Designing a minibinder against the sulfhydryl light chain

Our target is the sulfhydryl light chain, a eukaryotic protein. The site is largely helical, with a hydrophobic surface as well as loops and acidic side chains. We begin with a minibinder of 77 residues.

Here is the target: MSQMSEDQLSEIQETFNIFDQKGDGKIAASQLGDVLRALGQNPTEHEVKKCGYSSNPDARVSFEVFIPILQTISKNRDQATLEDYIEGLKMFDKDQNGFISSAELRHILTSLGDRMTDDDCDQLFQGQEDAQGNVNYEEFIKMVMNC

And here is the starting binder: PPRRRGLIDFDELSPEERAAAELFAYFVQAALRREGRRLVRRAERRGVDPREIRRVVRRAPREMDLIAELERLIARA

All the structures and effects we discuss come from computation, with nothing measured at the bench. Each mutant is made from the best binder so far, the incumbent, and its mutations are carried forward only if it takes over that role.

1. We start with I8V/L32I. The binder's Ile8, in a loop, rests on target Phe92, Glu104 and Ile108, while Leu32 in its first helix grazes target Met116. Placed in the incumbent, the pair leaves predicted binding about where it was. Val8 keeps its backbone hydrogen bonds but loses Ile108, and Ile32 settles against Met116, perhaps an even trade.

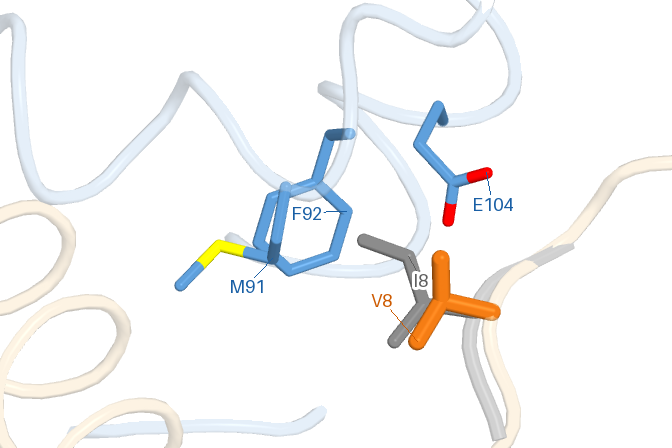
I8V beside target Met91, Phe92 and Glu104, with the old side chain gray, the new one orange and the target's residues blue. In every panel, a dashed line is a polar contact in that particular model; the text goes by what most predictions agree on, which may be fewer bonds.

2. In A25Q/R62Q, first-helix Ala25 starts against target Leu112, and loop residue Arg62 has a hydrogen bond to target Thr117 and a salt bridge to Asp120. This mutant should bind about as avidly as the incumbent. Gln25 adds hydrogen bonds to target Asn42 and the backbone of Leu112 and Asp114, possibly offsetting the bonds Gln62 gives up.

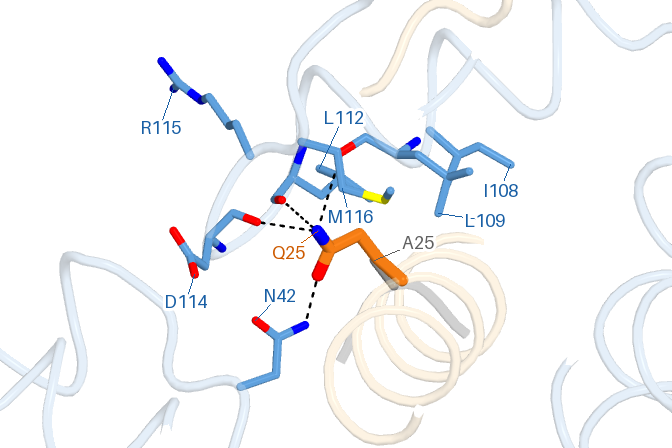
A25Q among target Asn42, Ile108, Leu109, Leu112 and Asp114.

3. Now take F10L/M64L. The binder's loop residue Phe10 covers target His107, Ile108, Ser111 and Leu112, and Met64, in its third helix, meets target Asp120 and Gln123. The modelled complex is likely about as tight as the incumbent's. Leu10 retains His107 and Leu112, and Leu64 keeps both partners, so leucine may be an adequate hydrophobic substitute.

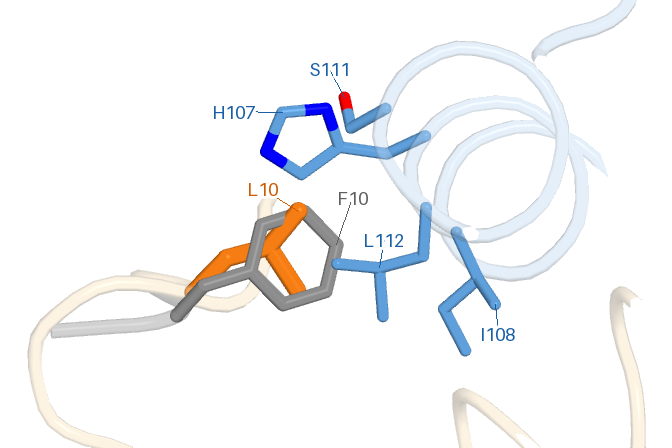
F10L with target His107, Ile108, Ser111 and Leu112.

4. E35R/V40R alters the first helix, where Glu35 brushes target Cys147 and Val40 has no lasting contact. The change is predicted to help binding, and this becomes the incumbent. Arg35 lies against Cys147, while Arg40 finds no steady partner. Added positive charge may suit this acidic target, but the contacts explain little, and we cannot credit either mutation alone.

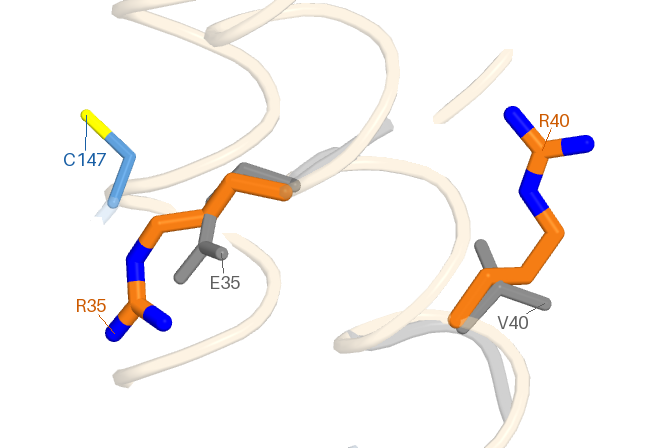
E35R and V40R, shown with target Cys147.

5. R62G removes a loop side chain that now rests on target Thr117. Against the incumbent, the prediction comes out better, so we keep it. Gly62 hardly reaches target Asp120, but the binder's Gln29 gains hydrogen bonds to the backbone of target Leu109 and Leu112. Glycine's flexibility may let the binder seat itself differently.

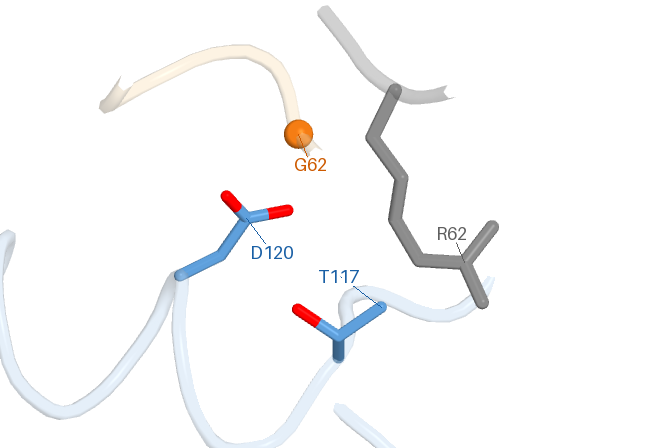
R62G near target Thr117 and Asp120.

6. R33H replaces a first-helix arginine that forms a salt bridge with target Asp114. Compared with the incumbent, its computed binding is judged about equivalent. His33 hydrogen-bonds to Asp114 and touches target Arg37, Gly40 and Asn42, which may make up for the bridge.

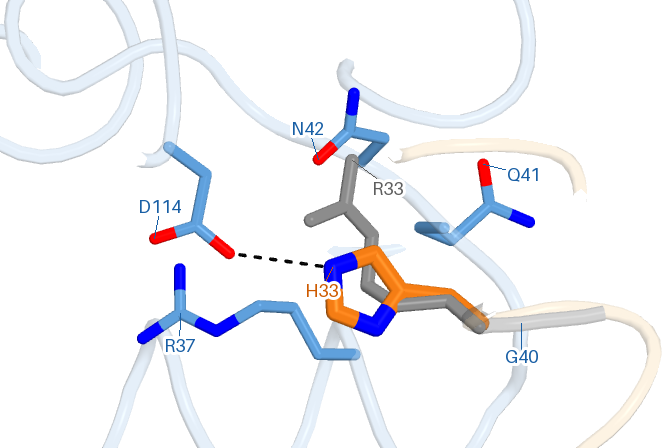
R33H with target Arg37, Gly40, Asn42 and Asp114.

7. R18I/A31F changes two lightly engaged first-helix residues: Arg18 skims target Leu112, and Ala31 skims target Val144 and Cys147. Introduced into the incumbent, the pair shifts predicted binding unfavorably. Ile18 has no steady partner, Phe31 presses on target Val144 and Met145, and binder Gln29 loses its bond to target Leu109. The bulky ring may nudge the helix aside.

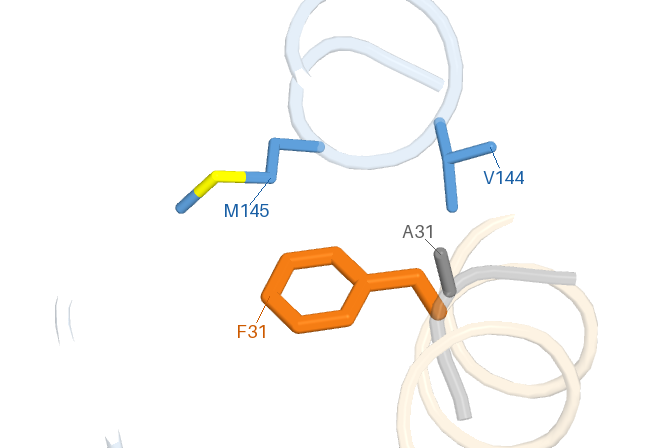
A31F beside target Val144 and Met145.

8. Consider R45A/M64P. First-helix Arg45 pairs with target Asp7, while Met64 touches target Gln123 and Asp120, bonding to the latter through its backbone. This mutant should bind far less avidly than the incumbent. The salt bridge and backbone bond both vanish, as do binder Gln29's bonds to target Leu109 and Leu112. Proline has no amide hydrogen to donate, a plausible cause, though R45A may contribute.

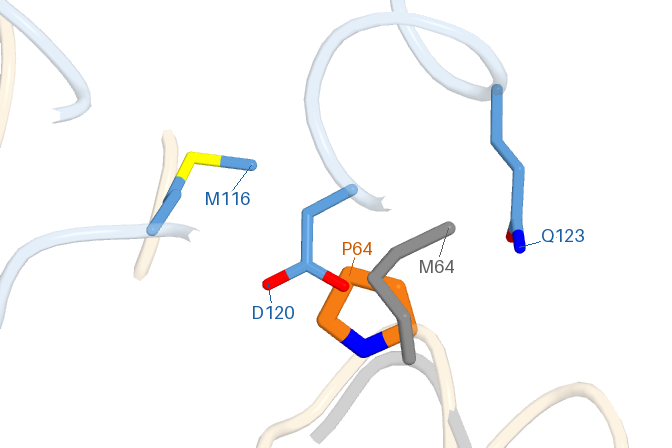
M64P with target Met116, Asp120 and Gln123.

9. E63P/A68V sits in the third helix, where Glu63 makes a backbone hydrogen bond to target Asp120 and Ala68 has no regular partner. The modelled complex is likely tighter than the incumbent's, and this mutant takes over. Pro63 nestles against target Met116 and Asp120, and Val68 reaches target Gln123. Extra packing and less negative charge near Asp120 could both help.

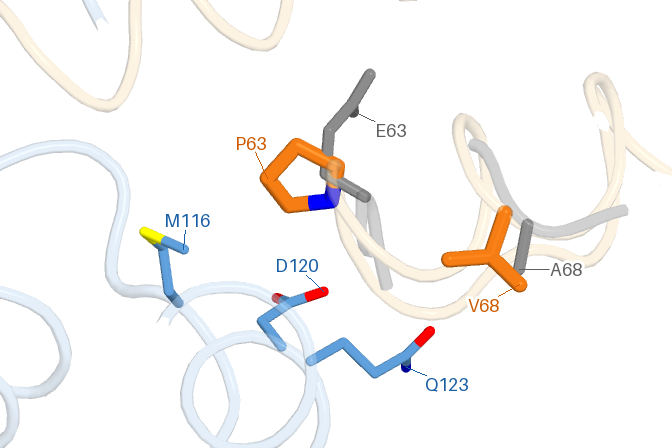
E63P and A68V with target Met116, Asp120 and Gln123.

10. R33S/D65A removes two charges. Binder Arg33 bridges to target Asp114 but sits by the positive target Arg37; third-helix Asp65 hydrogen-bonds to target Gln123 but lies near the negative Asp119 and Asp120. The change is predicted to be roughly neutral for binding. Ser33 disengages, and Ala65 keeps only a backbone bond to Asp120. Lost attraction and relieved repulsion may cancel.

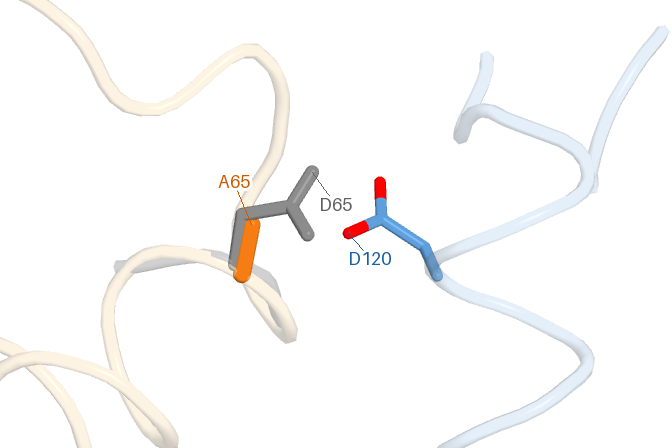
D65A beside target Asp120.

11. With M64L/D65L, we replace Met64, now against target Asp120, Gln123 and Leu124, and Asp65, bonded to Gln123. Set beside the incumbent, the prediction reads worse. Leu64 preserves its contacts, but Leu65 loses the Gln123 bond. Since Leu64 and Ala65 appear in tolerated mutants, the likelier trouble is a large hydrophobic side chain at 65, in polar surroundings.

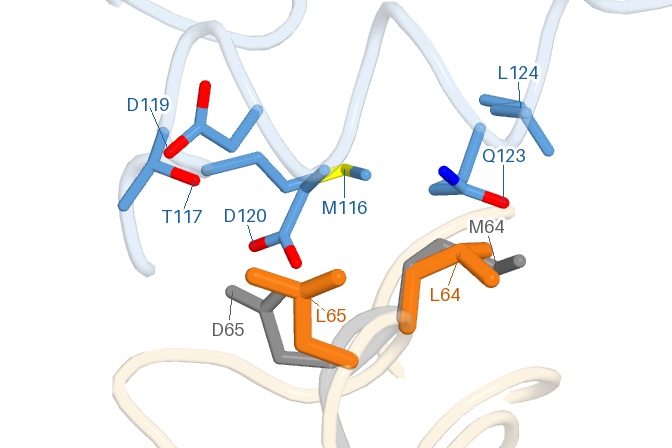
M64L and D65L among target Asp119, Asp120, Gln123 and Leu124.

12. R33D/R40L replaces Arg33, the partner of target Asp114, and Arg40, which by now bridges to target Glu11 and hydrogen-bonds to Thr15. Weighed against the incumbent, its computed binding is judged worse. Neither new residue holds a contact. Losing the Arg40 bonds and putting an acid near Asp114 are both plausible costs.

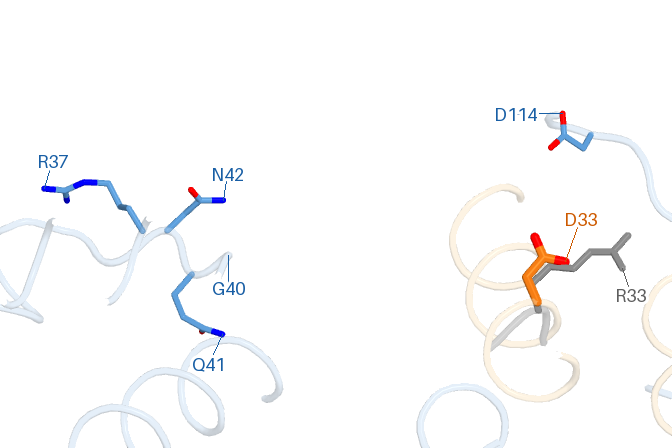
R33D with target Arg37, Gly40, Asn42 and Asp114.

13. P61S/G62N takes us to the loop where Pro61 just brushes target Thr117 and Gly62 grazes target Asp120. In the incumbent, these mutations move predicted binding unfavorably. Ser61 makes no lasting contact; Asn62 gains a hydrogen bond to Asp120, yet binder Pro63 leaves target Met116. The loop's shape may matter more than an added bond.

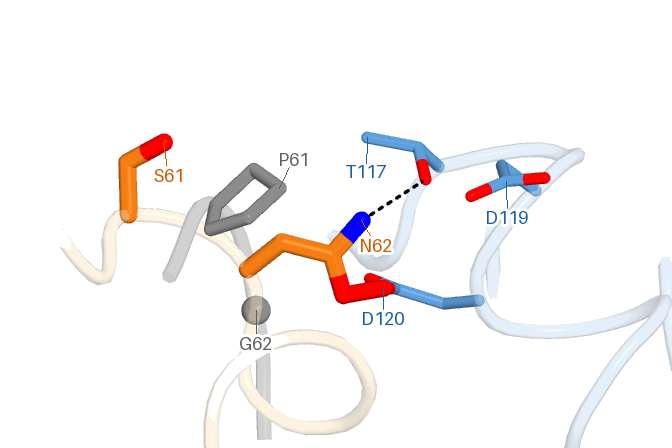
P61S and G62N near target Thr117, Asp119 and Asp120.

14. R35A/R54A trims Arg35, which lies on target Cys147, and second-helix Arg54, which lies on target Ile18. We expect this mutant to bind less avidly than the incumbent. Ala35 scarcely reaches Cys147, and Ala54 loses contact. Reduced packing or reduced positive charge, at either position, could be responsible.

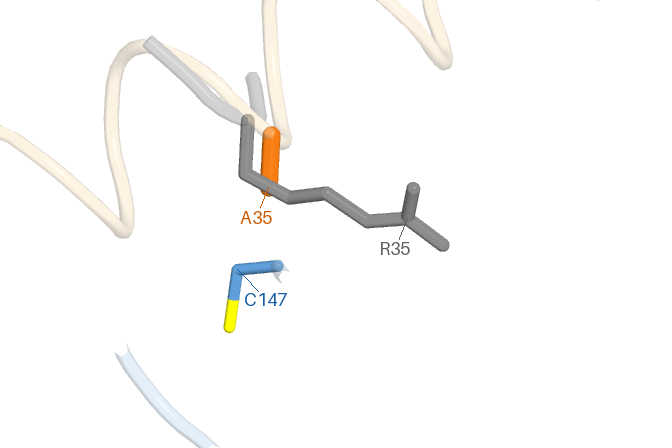
R35A beside target Cys147.

15. F10D swaps the ring covering target His107, Ile108, Ser111 and Leu112 for a small acid. The modelled complex is likely looser than the incumbent's. Asp10 only skims the patch and misses Ile108. Given the tolerance for leucine, this position probably needs a hydrophobic side chain.

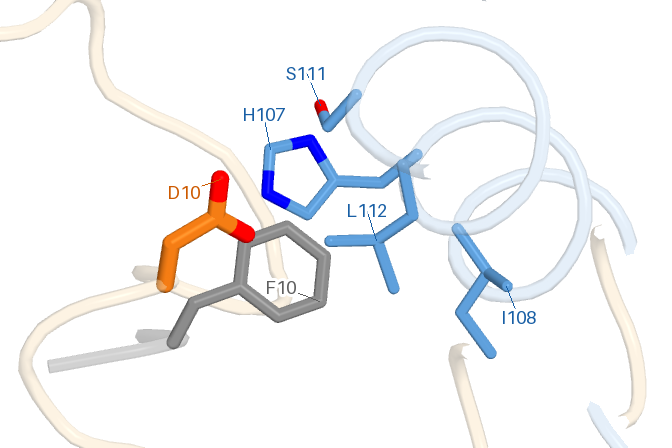
F10D with target His107, Ile108, Ser111 and Leu112.

16. L13M changes a loop residue leaning on target Phe92. The mutation is computed to be about neutral for binding. Met13 leans on the same ring, suggesting that either hydrophobic side chain serves.

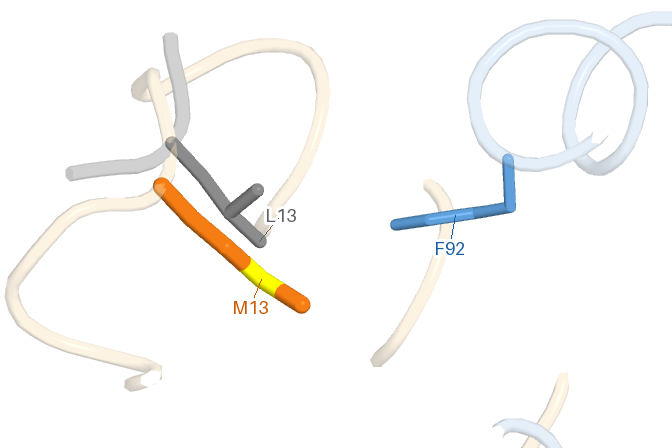
L13M beside target Phe92.

17. Q29R/R38L alters two first-helix residues that hydrogen-bond to the target's backbone: Gln29 at Leu109, Leu112 and Asp114, and Arg38 at Cys147. With the incumbent as reference, the prediction is worse. Arg29 loses the Leu109 bond, Leu38 loses the Cys147 bond, and binder Arg33's salt bridge breaks. Glutamine may fit this stretch better, though its effect is not isolated.

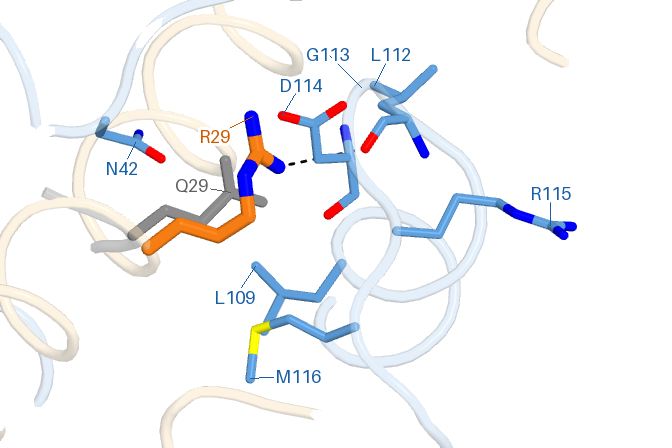
Q29R among target Leu109, Leu112, Gly113, Asp114 and Met116.

18. R33P/R41F replaces two first-helix arginines, Arg33 bridging to target Asp114 and Arg41 to target Glu11. Assessed against the incumbent, its computed binding is judged far worse. Neither replacement keeps a contact, and the binder's Arg37 also loses its bridge to Glu11. Because histidine and serine are tolerated at 33, proline may be distorting the helix, compounding the lost charge pairs.

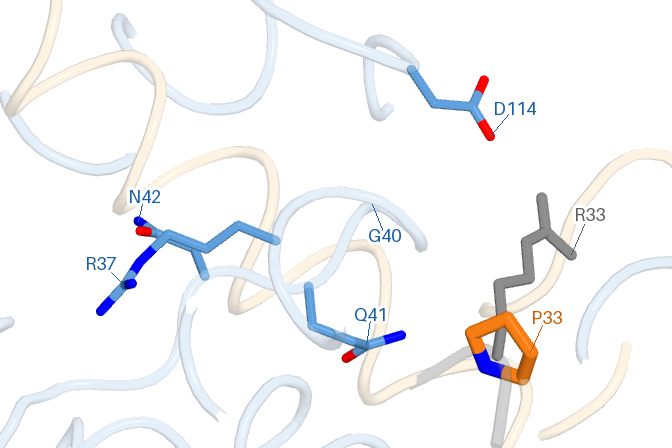
R33P with target Arg37, Gly40, Asn42 and Asp114.

The best design overall is mutant 9, carrying E35R/V40R/R62G/E63P/A68V. It is predicted to bind far better than the start, and its interface is modelled with confidence.

Its sequence is: PPRRRGLIDFDELSPEERAAAELFAYFVQAALRRRGRRLRRRAERRGVDPREIRRVVRRAPGPMDLIVELERLIARA

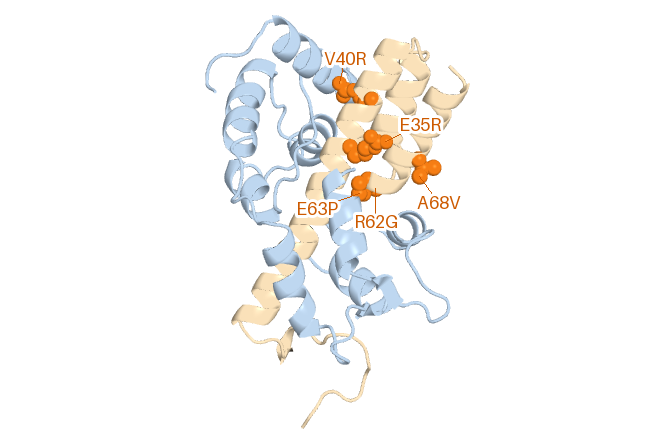
The whole final complex, with the target pale blue, the binder pale orange and the side chains that differ from the start as orange spheres.

So what does this target want? The predictions favor a hydrophobic center. The binder's Phe24 and Phe27, never varied here, lie on the target surface that includes Tyr85, Leu89, Leu109, Phe140 and Val144. Hydrophobic residues at binder positions 8, 10 and 13 cover target Phe92 and the patch from His107 to Leu112.

Around that center, they favor a binder with Gln29 bonding to the target's backbone, and with arginines at 35 and 38 by target Cys147, at 37, 40 and 41 by Glu11, and at 54 by Ile18, although the evidence comes from paired mutations and modelled contacts. Near target Asp120 and Gln123, they favor the binder's Pro61, Gly62 and Pro63 turn, a hydrophobic residue with a free backbone amide at 64, and valine at 68.

The predictions argue against an acid at 10 and, less directly, against proline at 33 or 64, bulky hydrophobic residues at 31 or 65, and stripping away the arginines that face the target's acidic Glu11.